# Designing a nanobody against a Campylobacter rectus CPCC protein

The target is a CPCC family cysteine-rich protein from Campylobacter rectus, or possibly one domain of it.

Target sequence: MIRCPCCGYLTMKYINANDGFCVDICPVCFWQFDNISNSDPDRSRGPNSVSLNQAKENYKKMGAMEERFLHFVRPP

Starting nanobody, numbered sequentially along the chain: QVQLVESGGGLVQAGGSLRLSCAASGFTVRSADLAWYRQAPGKEREWVAAIARGDGYTRYADSVKGRFTISRDNAKNTVYLQMNSLKPEDTAVYYCNVLAYSGGYLEDEYWGQGTQVTVSA

In silico complex, binder last:
């Protein structure tokens, strides 16, 4: 497992480098892993509709990376 | 293609019980995050309960805790909402909602057409 870059908890499954990509969605905040957003945290170009920095702010304020996931997340 | 069909609504007296069903097609319920919402006339849609993909972690709104139970039957590809000790304020159209995944990515969310629950005093 690796830490979710949005909420910081050990929630994301590590994908073998031979398979290419980490494809996982954090159950605590619903951030979807995205190498592009990790390297450019103010841009929304990956599978997430908001940037990583916006997602972090949203998690801090409401408890999910976006409001639409608020009722699906679980506690850390 | 994803489809959700709710059923099991009806008219029931206060204190009674109903079980709602959400029959799913186009995805496997075990692999999806599903929730029940409800909407009373003139009010905003309100979350009721959710069940998580995989281990089936469940969550409930405070107003229904101890009275309602969300569950799933993976063999029937169906999610249920068992509603006990019903109150007139539970009167609403109940909707099934799913977060659908493709290749491990969240693709979109889908809604059923709803089923009416009416609780008389």
């Amino acid at each position: 497992m690796i830490r979710c870059p949005c909420c910081g908890y050990l929630t994301m499954k590590y994908i073998n480098a031979n398979d290419g990509f980490c494809v996982d969605i954090c159950p605590v905040c619903f951030w979807q892993f995205d190498n592009i957003s990790n390297s450019d945290p103010d841009r929304s170009r990956g599978p997430n509709s908001v940037s990583l920095n916006q997602a972090k702010e949203n998690y801090k304020k409401m408890g999910a990376m976006e409001e639409r996931f608020l009722h699906f997340v679980r506690p850390p | 293609q994803v489809q959700l069909v709710e059923s099991g609504g009806g008219l029931v007296q206060a204190g009674g019980s109903l079980r709602l069903s959400c029959a799913a097609s186009g995805f496997t319920v075990r692999s999806a995050d599903l929730a029940w919402y409800r909407q009373a006339p003139g009010k905003e849609r309100e979350w009721v309960a959710a069940i998580a993909r995989g281990d089936g972690y469940t969550r409930y709104a405070d107003s229904v805790k101890g009275r309602f139970t969300i569950s799933r039957d993976n063999a029937k590809n169906t999610v249920y909402l068992q509603m006990n000790s019903l109150k007139p304020e539970d009167t609403a159209v109940y909707y099934c909602n799913v977060l659908a995944y493709s290749g491990g990515y969240l693709e979109d969310e889908y809604w059923g057409q709803g089923t009416q629950v009416t609780v008389s005093a």

All structures and binding effects described here come from computation, and none has been measured.

## CDR2 and the middle of the interface

The first mutant changes the starting design, our initial baseline, from D to N at position 55 and L to G at position 99. In CDR2, D55 forms a salt bridge with the target's R74, while L99 in CDR3 rests against target residues F30, F69 and F72. The pair is predicted to diminish binding sharply, and no reliable complex emerges. Losing either the charge or the hydrophobic side chain could be responsible.

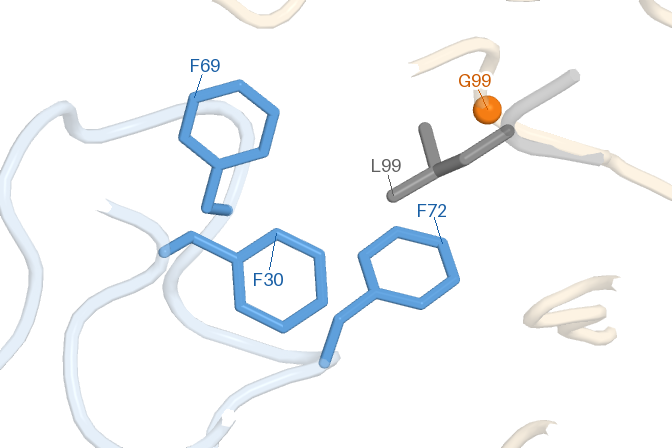
L to G at position 99, laid onto the baseline pose near F30, F69 and F72, with the old side chain gray, the new one orange and target residues blue. Each close-up shows one of several predicted models, with close polar atoms joined by dashes; some don't hold up in repeat predictions, and the text doesn't count them.

Next come R to T at position 53, Y to L at position 57 and Y to T at position 105. On the target, R53 hydrogen-bonds to the I25 backbone, Y57 lies against R74 and P75, and Y105 meets Q32 and P47. This mutant is a far poorer predicted binder, with no dependable placement. All three replacements are smaller and may fall short of their partners.

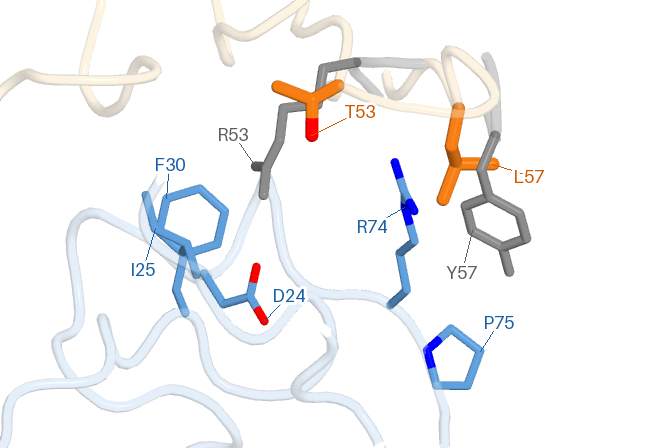
R to T at position 53 and Y to L at position 57, with the target's I25, R74 and P75.

Another mutant combines A to K at position 52, S to R at position 102 and E to M at position 107. A52 grazes the target's R74, and the other two have no consistent partner. The swaps are predicted to impair binding and leave the pose uncertain. A lysine near R74 could bring charge repulsion, though its effect is not isolated.

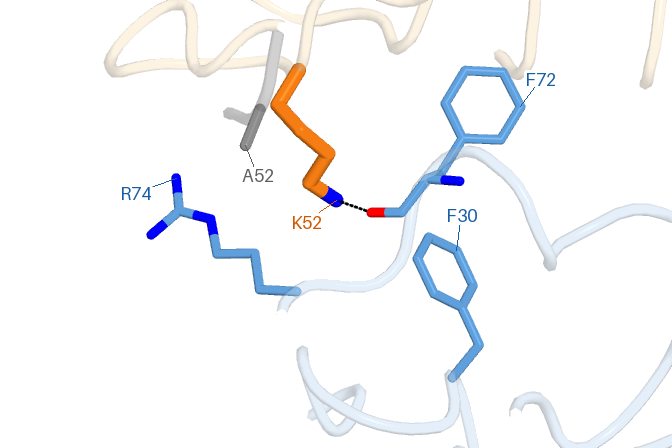
A to K at position 52, with the target's F30, F72 and R74.

## CDR1, CDR3 and the target's phenylalanines

In CDR1, we have A to S at position 32 and L to V at position 34. A32 makes no lasting contact, and L34 only brushes the target's F72. Together they are predicted to be harmless but no help, so the baseline stays. Both positions remain peripheral, which probably explains the tolerance. The binder's R59 adds a hydrogen bond to the target's H71 backbone without evident benefit.

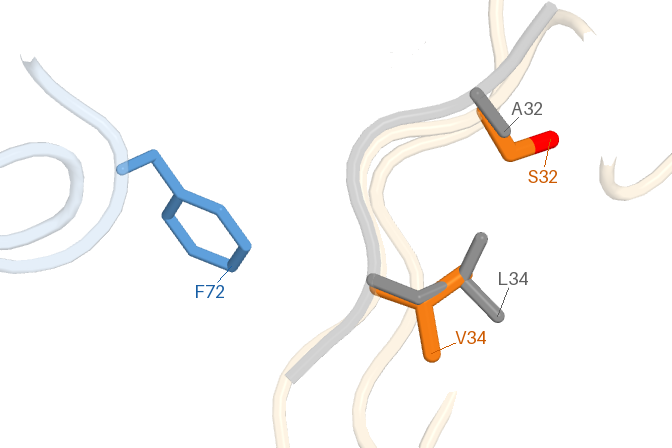
A to S at position 32 and L to V at position 34, with the target's F72.

A lone swap, L to S at position 106, replaces a CDR3 leucine that leans on the target's F69. It is predicted to be harmful, and the complex can no longer be modelled with confidence. A small, polar serine is presumably a poor partner for that aromatic ring.

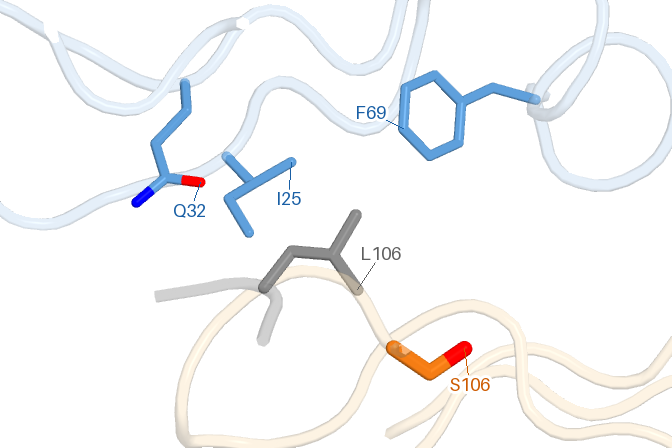
L to S at position 106, laid onto the baseline pose, with the target's I25, Q32 and F69.

Now take D to F at position 33, L to M at position 34 and Y to E at position 101. D33 sits against the target's F30 and F72, L34 skims F72, and Y101 covers I25. The result is a poorer predicted binder with an unresolved pose. Putting a charge beside the hydrophobic I25 is one plausible cost, but the swaps cannot be separated.

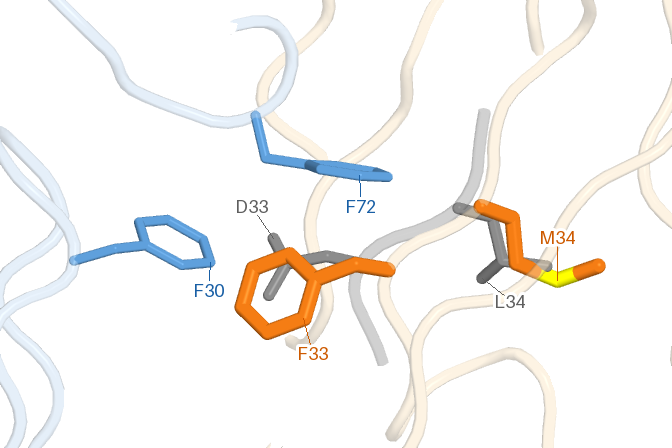
D to F at position 33 and L to M at position 34, with the target's F30 and F72.

Within CDR3, a mutant makes Y to H at position 101, Y to W at position 105 and E to L at position 107. Y101 touches the target's I25, Y105 touches Q32 and P47, and E107 has no stable contact. The trio is predicted to improve binding and becomes the baseline.

The pose shifts. H101 meets the target's V23 and I25 and hydrogen-bonds to Q32. W105 lies against G46 and P47, bonding to Q32 through its backbone, and L107 nestles among I25, F30 and F69. The binder's L106 moves from F69 to P47, while R53 loses its bond to I25 and Y57 leaves P75. Added hydrophobic coverage probably outweighs these losses, although the credit belongs to the set.

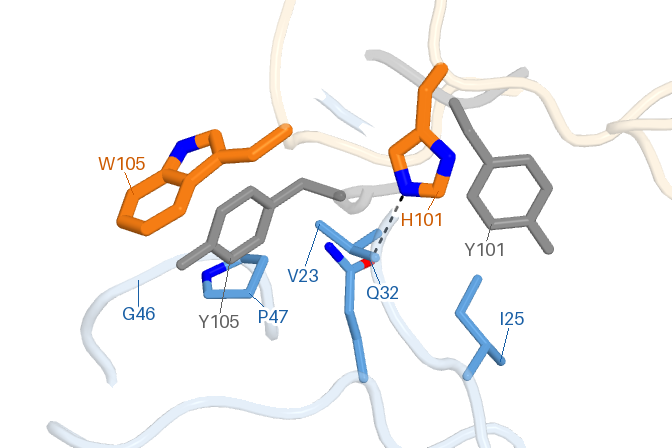
Y to H at position 101 and Y to W at position 105, with the old binder laid onto the new pose by the target's V23, I25, Q32, G46 and P47.

On this baseline come D to E at position 33, next to the target's F30 and F72, and D to P at position 55, the salt-bridge partner of its R74. Predicted binding is greatly diminished, with no trustworthy pose. Proline cannot form that bridge and may distort CDR2, while glutamate keeps a charge against aromatic rings.

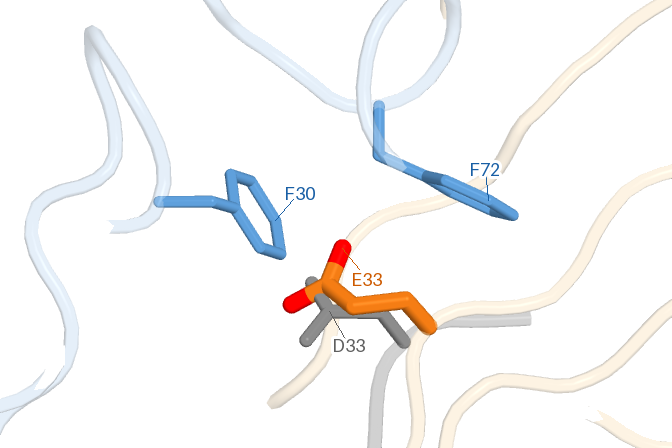
D to E at position 33, with the target's F30 and F72.

D to Y at position 33 replaces the same aspartate beside the target's F30 and F72, this time alone. The swap is predicted to boost binding and is carried forward. Y33 keeps both contacts and also reaches I25. The binder's R53 now rests on I25 and hydrogen-bonds to the V23 backbone, and L99 picks up contact with F30. A broad, uncharged ring likely suits this greasy patch better than a short acid.

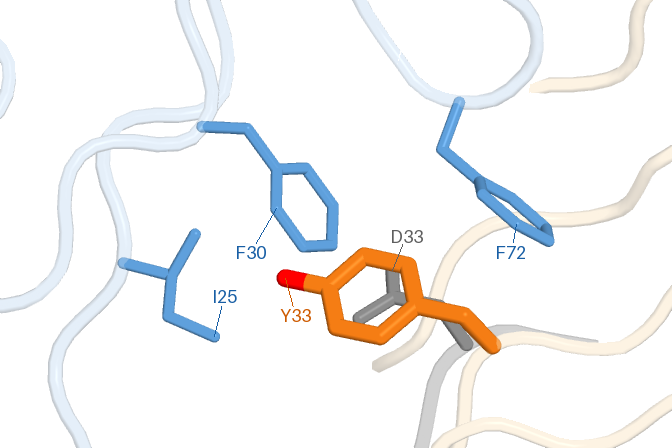
D to Y at position 33, with the target's I25, F30 and F72.

Around that patch, the next swaps are Y to F at position 33, L to A at position 99 and L to Y at position 107. All three old residues touch the target's F30, with Y33 also on I25 and F72, L99 on F69 and F72, and L107 on I25 and F69. The combination is predicted to be very harmful, and no convincing complex forms. Alanine may leave a cavity, tyrosine may crowd position 107, or the hydroxyl of Y33 may matter.

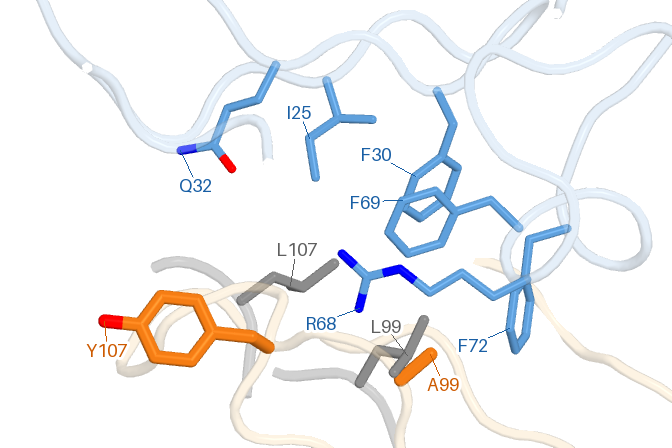
L to A at position 99 and L to Y at position 107, laid onto the baseline pose, with the target's I25, F30, F69 and F72.

## Hydrogen bonds and their surroundings

H to Y at position 101 restores the original residue, replacing a histidine that touches the target's V23 and I25 and hydrogen-bonds to Q32. This is a much poorer predicted binder. Tyrosine keeps V23 and the Q32 bond but loses I25, while the binder's Y33 also leaves I25 and L99 leaves F30. New hydrogen bonds from R59 to the target's H71 and from the L107 backbone to its R68 do not compensate. The larger ring seems to disturb neighboring packing in this pose.

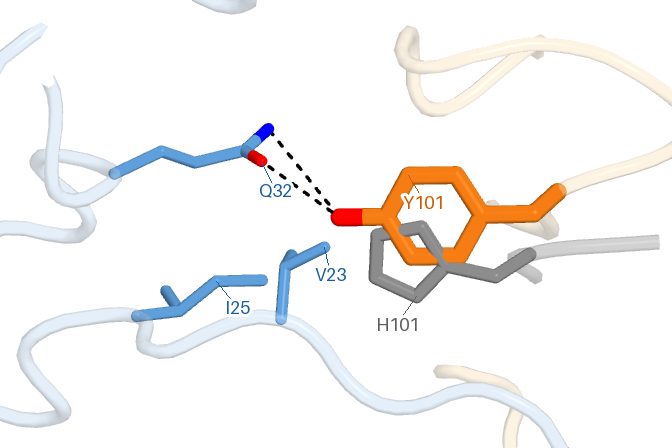
H to Y at position 101, with the target's V23, I25 and Q32.

R to V at position 59 replaces a CDR2 arginine that hydrogen-bonds to the target backbone at L70 and V73 and lies along H71. The swap is predicted to impair binding severely. Valine makes only glancing contact with H71 and V73. It has neither arginine's reach nor its hydrogen-bond donors, which likely accounts for the drop.

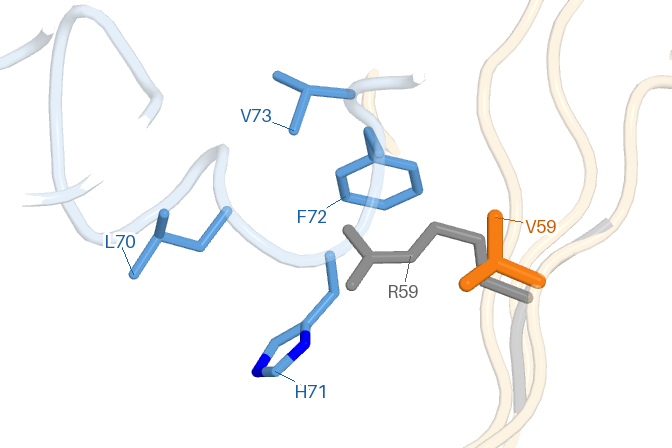
R to V at position 59, with the target's L70, H71 and V73.

The following mutant has I to L at position 51, G to R at position 104 and W to Y at position 105. I51 and G104 lightly touch the target's F72 and V23, respectively. W105, in the current baseline, spreads over F21, C22 and V23 and keeps its backbone bond to Q32. These swaps are predicted to diminish binding. L51 stays marginal, R104 just grazes the target's F21, and Y105 sits by G46 and P47 without the Q32 bond. The binder's H101 also loses V23, so a loosened CDR3 is a reasonable explanation.

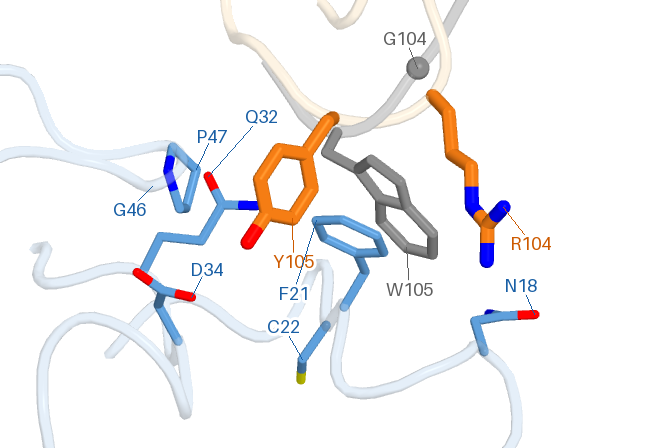
G to R at position 104 and W to Y at position 105, with the target's F21, C22, Q32, G46 and P47.

Y to M at position 33 is paired with A to N at position 50. Y33 spans the target's I25, F30 and F72, and A50 in CDR2 abuts F72. The pair is predicted to be harmful. M33 no longer reaches I25, and the binder's L99 and L107 both lose F30. N50 keeps F72 and, along with R59, hydrogen-bonds to the target's H71 backbone, while H101 and W105 add contacts with Q32 and I36. Those gains apparently cannot replace the central hydrophobic packing.

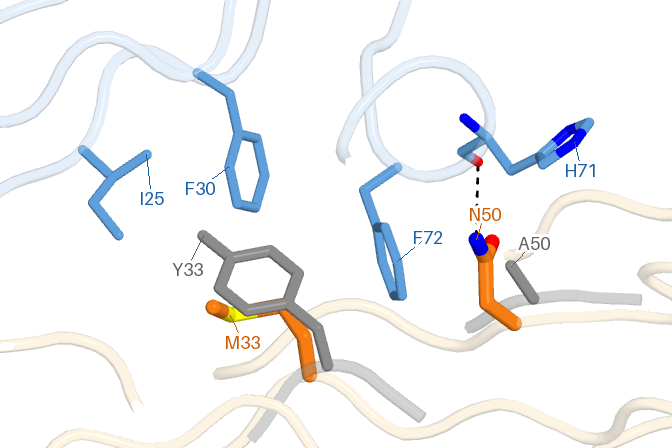
Y to M at position 33 and A to N at position 50, with the target's I25, F30, H71 and F72.

Back in CDR3, H to L at position 101 accompanies W to Y at position 105. H101 contacts the target's V23, I25 and Q32, and W105 contacts F21, C22, V23 and Q32. The mutant is a poorer predicted binder. L101 retains only V23, and Y105 holds just F21 and the backbone bond to Q32. The binder's Y33 and R53 lose I25 and L99 loses F30, although R59 gains the bond to H71. Leucine's inability to hydrogen-bond and the smaller ring at 105 may both contribute.

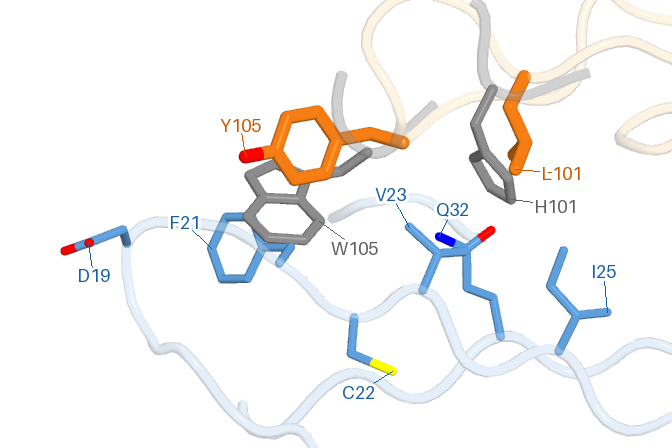
H to L at position 101 and W to Y at position 105, with the target's F21, V23, I25 and Q32.

## CDR3 between the aromatic cluster and P47

Next are Y to A at position 57, where tyrosine flanks the target's R74, and L to H at position 99, where leucine meets its F30, F69 and F72. They are predicted to impair binding badly, leaving no credible pose. Alanine gives up the ring beside R74, and histidine may be too polar for the phenylalanine cluster.

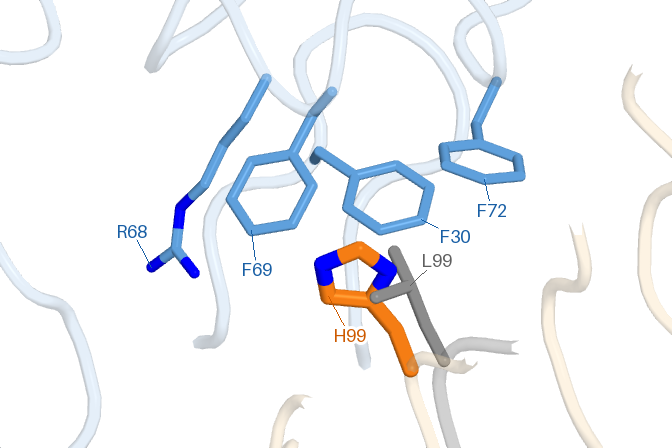
L to H at position 99, with the target's F30, F69 and F72.

L to F at position 106 enlarges a side chain that now rests on the target's P47. Predicted binding is essentially unchanged, and the baseline keeps leucine. Phenylalanine touches G46 as well as P47, suggesting that this spot has room for bulk but does little to reward it.

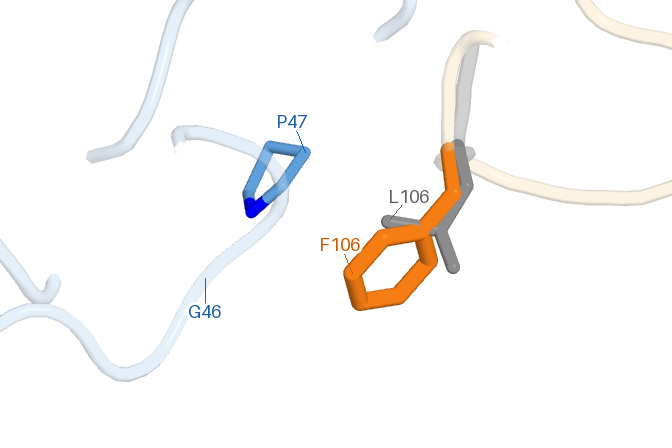
L to F at position 106, with the target's G46 and P47.

R to S at position 30 comes with L to Y at position 99. The binder's R30, in CDR1, has no persistent contact, while L99 touches the target's F30, F69 and F72. The pair is predicted to be helpful and becomes the baseline. S30 stays out of contact, and Y99 keeps F69 and F72 but gives up F30. The binder's A50 gains the target's H71, and W105 gains I36. Ring-to-ring packing is an appealing explanation, but neither swap is tested alone and the contacts do not settle it.

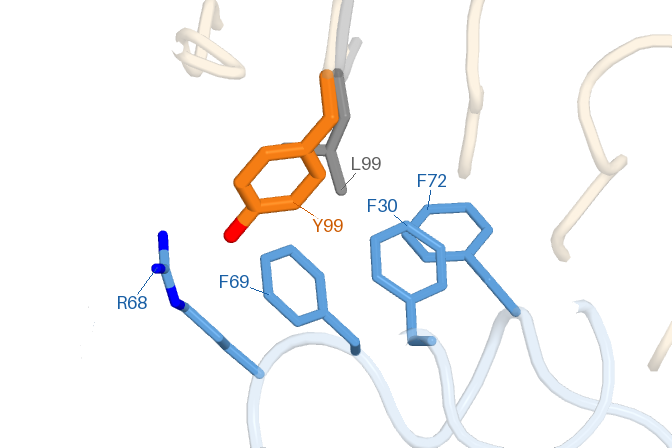
L to Y at position 99, with the target's F30, R68, F69 and F72.

## What this target wants

The best design overall carries S30, Y33, Y99, H101, W105 and L107. It is a far better predicted binder than the start, with a confidently modelled interface.

Final sequence: QVQLVESGGGLVQAGGSLRLSCAASGFTVSSAYLAWYRQAPGKEREWVAAIARGDGYTRYADSVKGRFTISRDNAKNTVYLQMNSLKPEDTAVYYCNVYAHSGGWLLDEYWGQGTQVTVSA

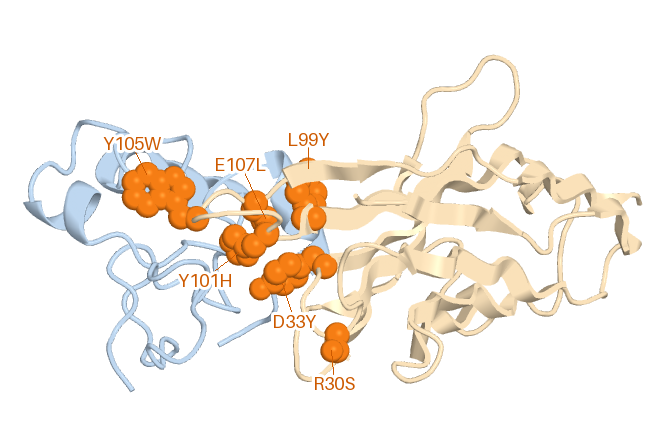
The final complex, with the target pale blue, the binder pale orange and side chains that differ from the start shown as orange spheres.

The predictions favor hydrophobic cover over the target's I25, F30, F69 and F72. The binder supplies it with tyrosine at 33, tyrosine or leucine at 99, and leucine at 107, supported by alanines at 35 and 50. Position 101 does best with a compact ring that can hydrogen-bond to the target's Q32, as histidine does. At 105, the favored residue is a broad tryptophan, which ends up touching the target's F21, I36, G46 and P47. Either leucine or phenylalanine serves at 106.

Around this core, the predictions favor keeping the binder's R59 for its bonds to the target backbone at L70 and V73. R53 against V23 and I25, and D55 and Y57 against R74, also look worth preserving, though they are only ever swapped in combination.

The changes to avoid, according to the models, are a short nonpolar residue at 59 and a return to tyrosine at 101. Small or polar residues at 99 and 106 also look risky, as does a positive charge near the target's R74. Extra hydrogen bonds to the target's H71 are not predicted to make up for lost packing in the center.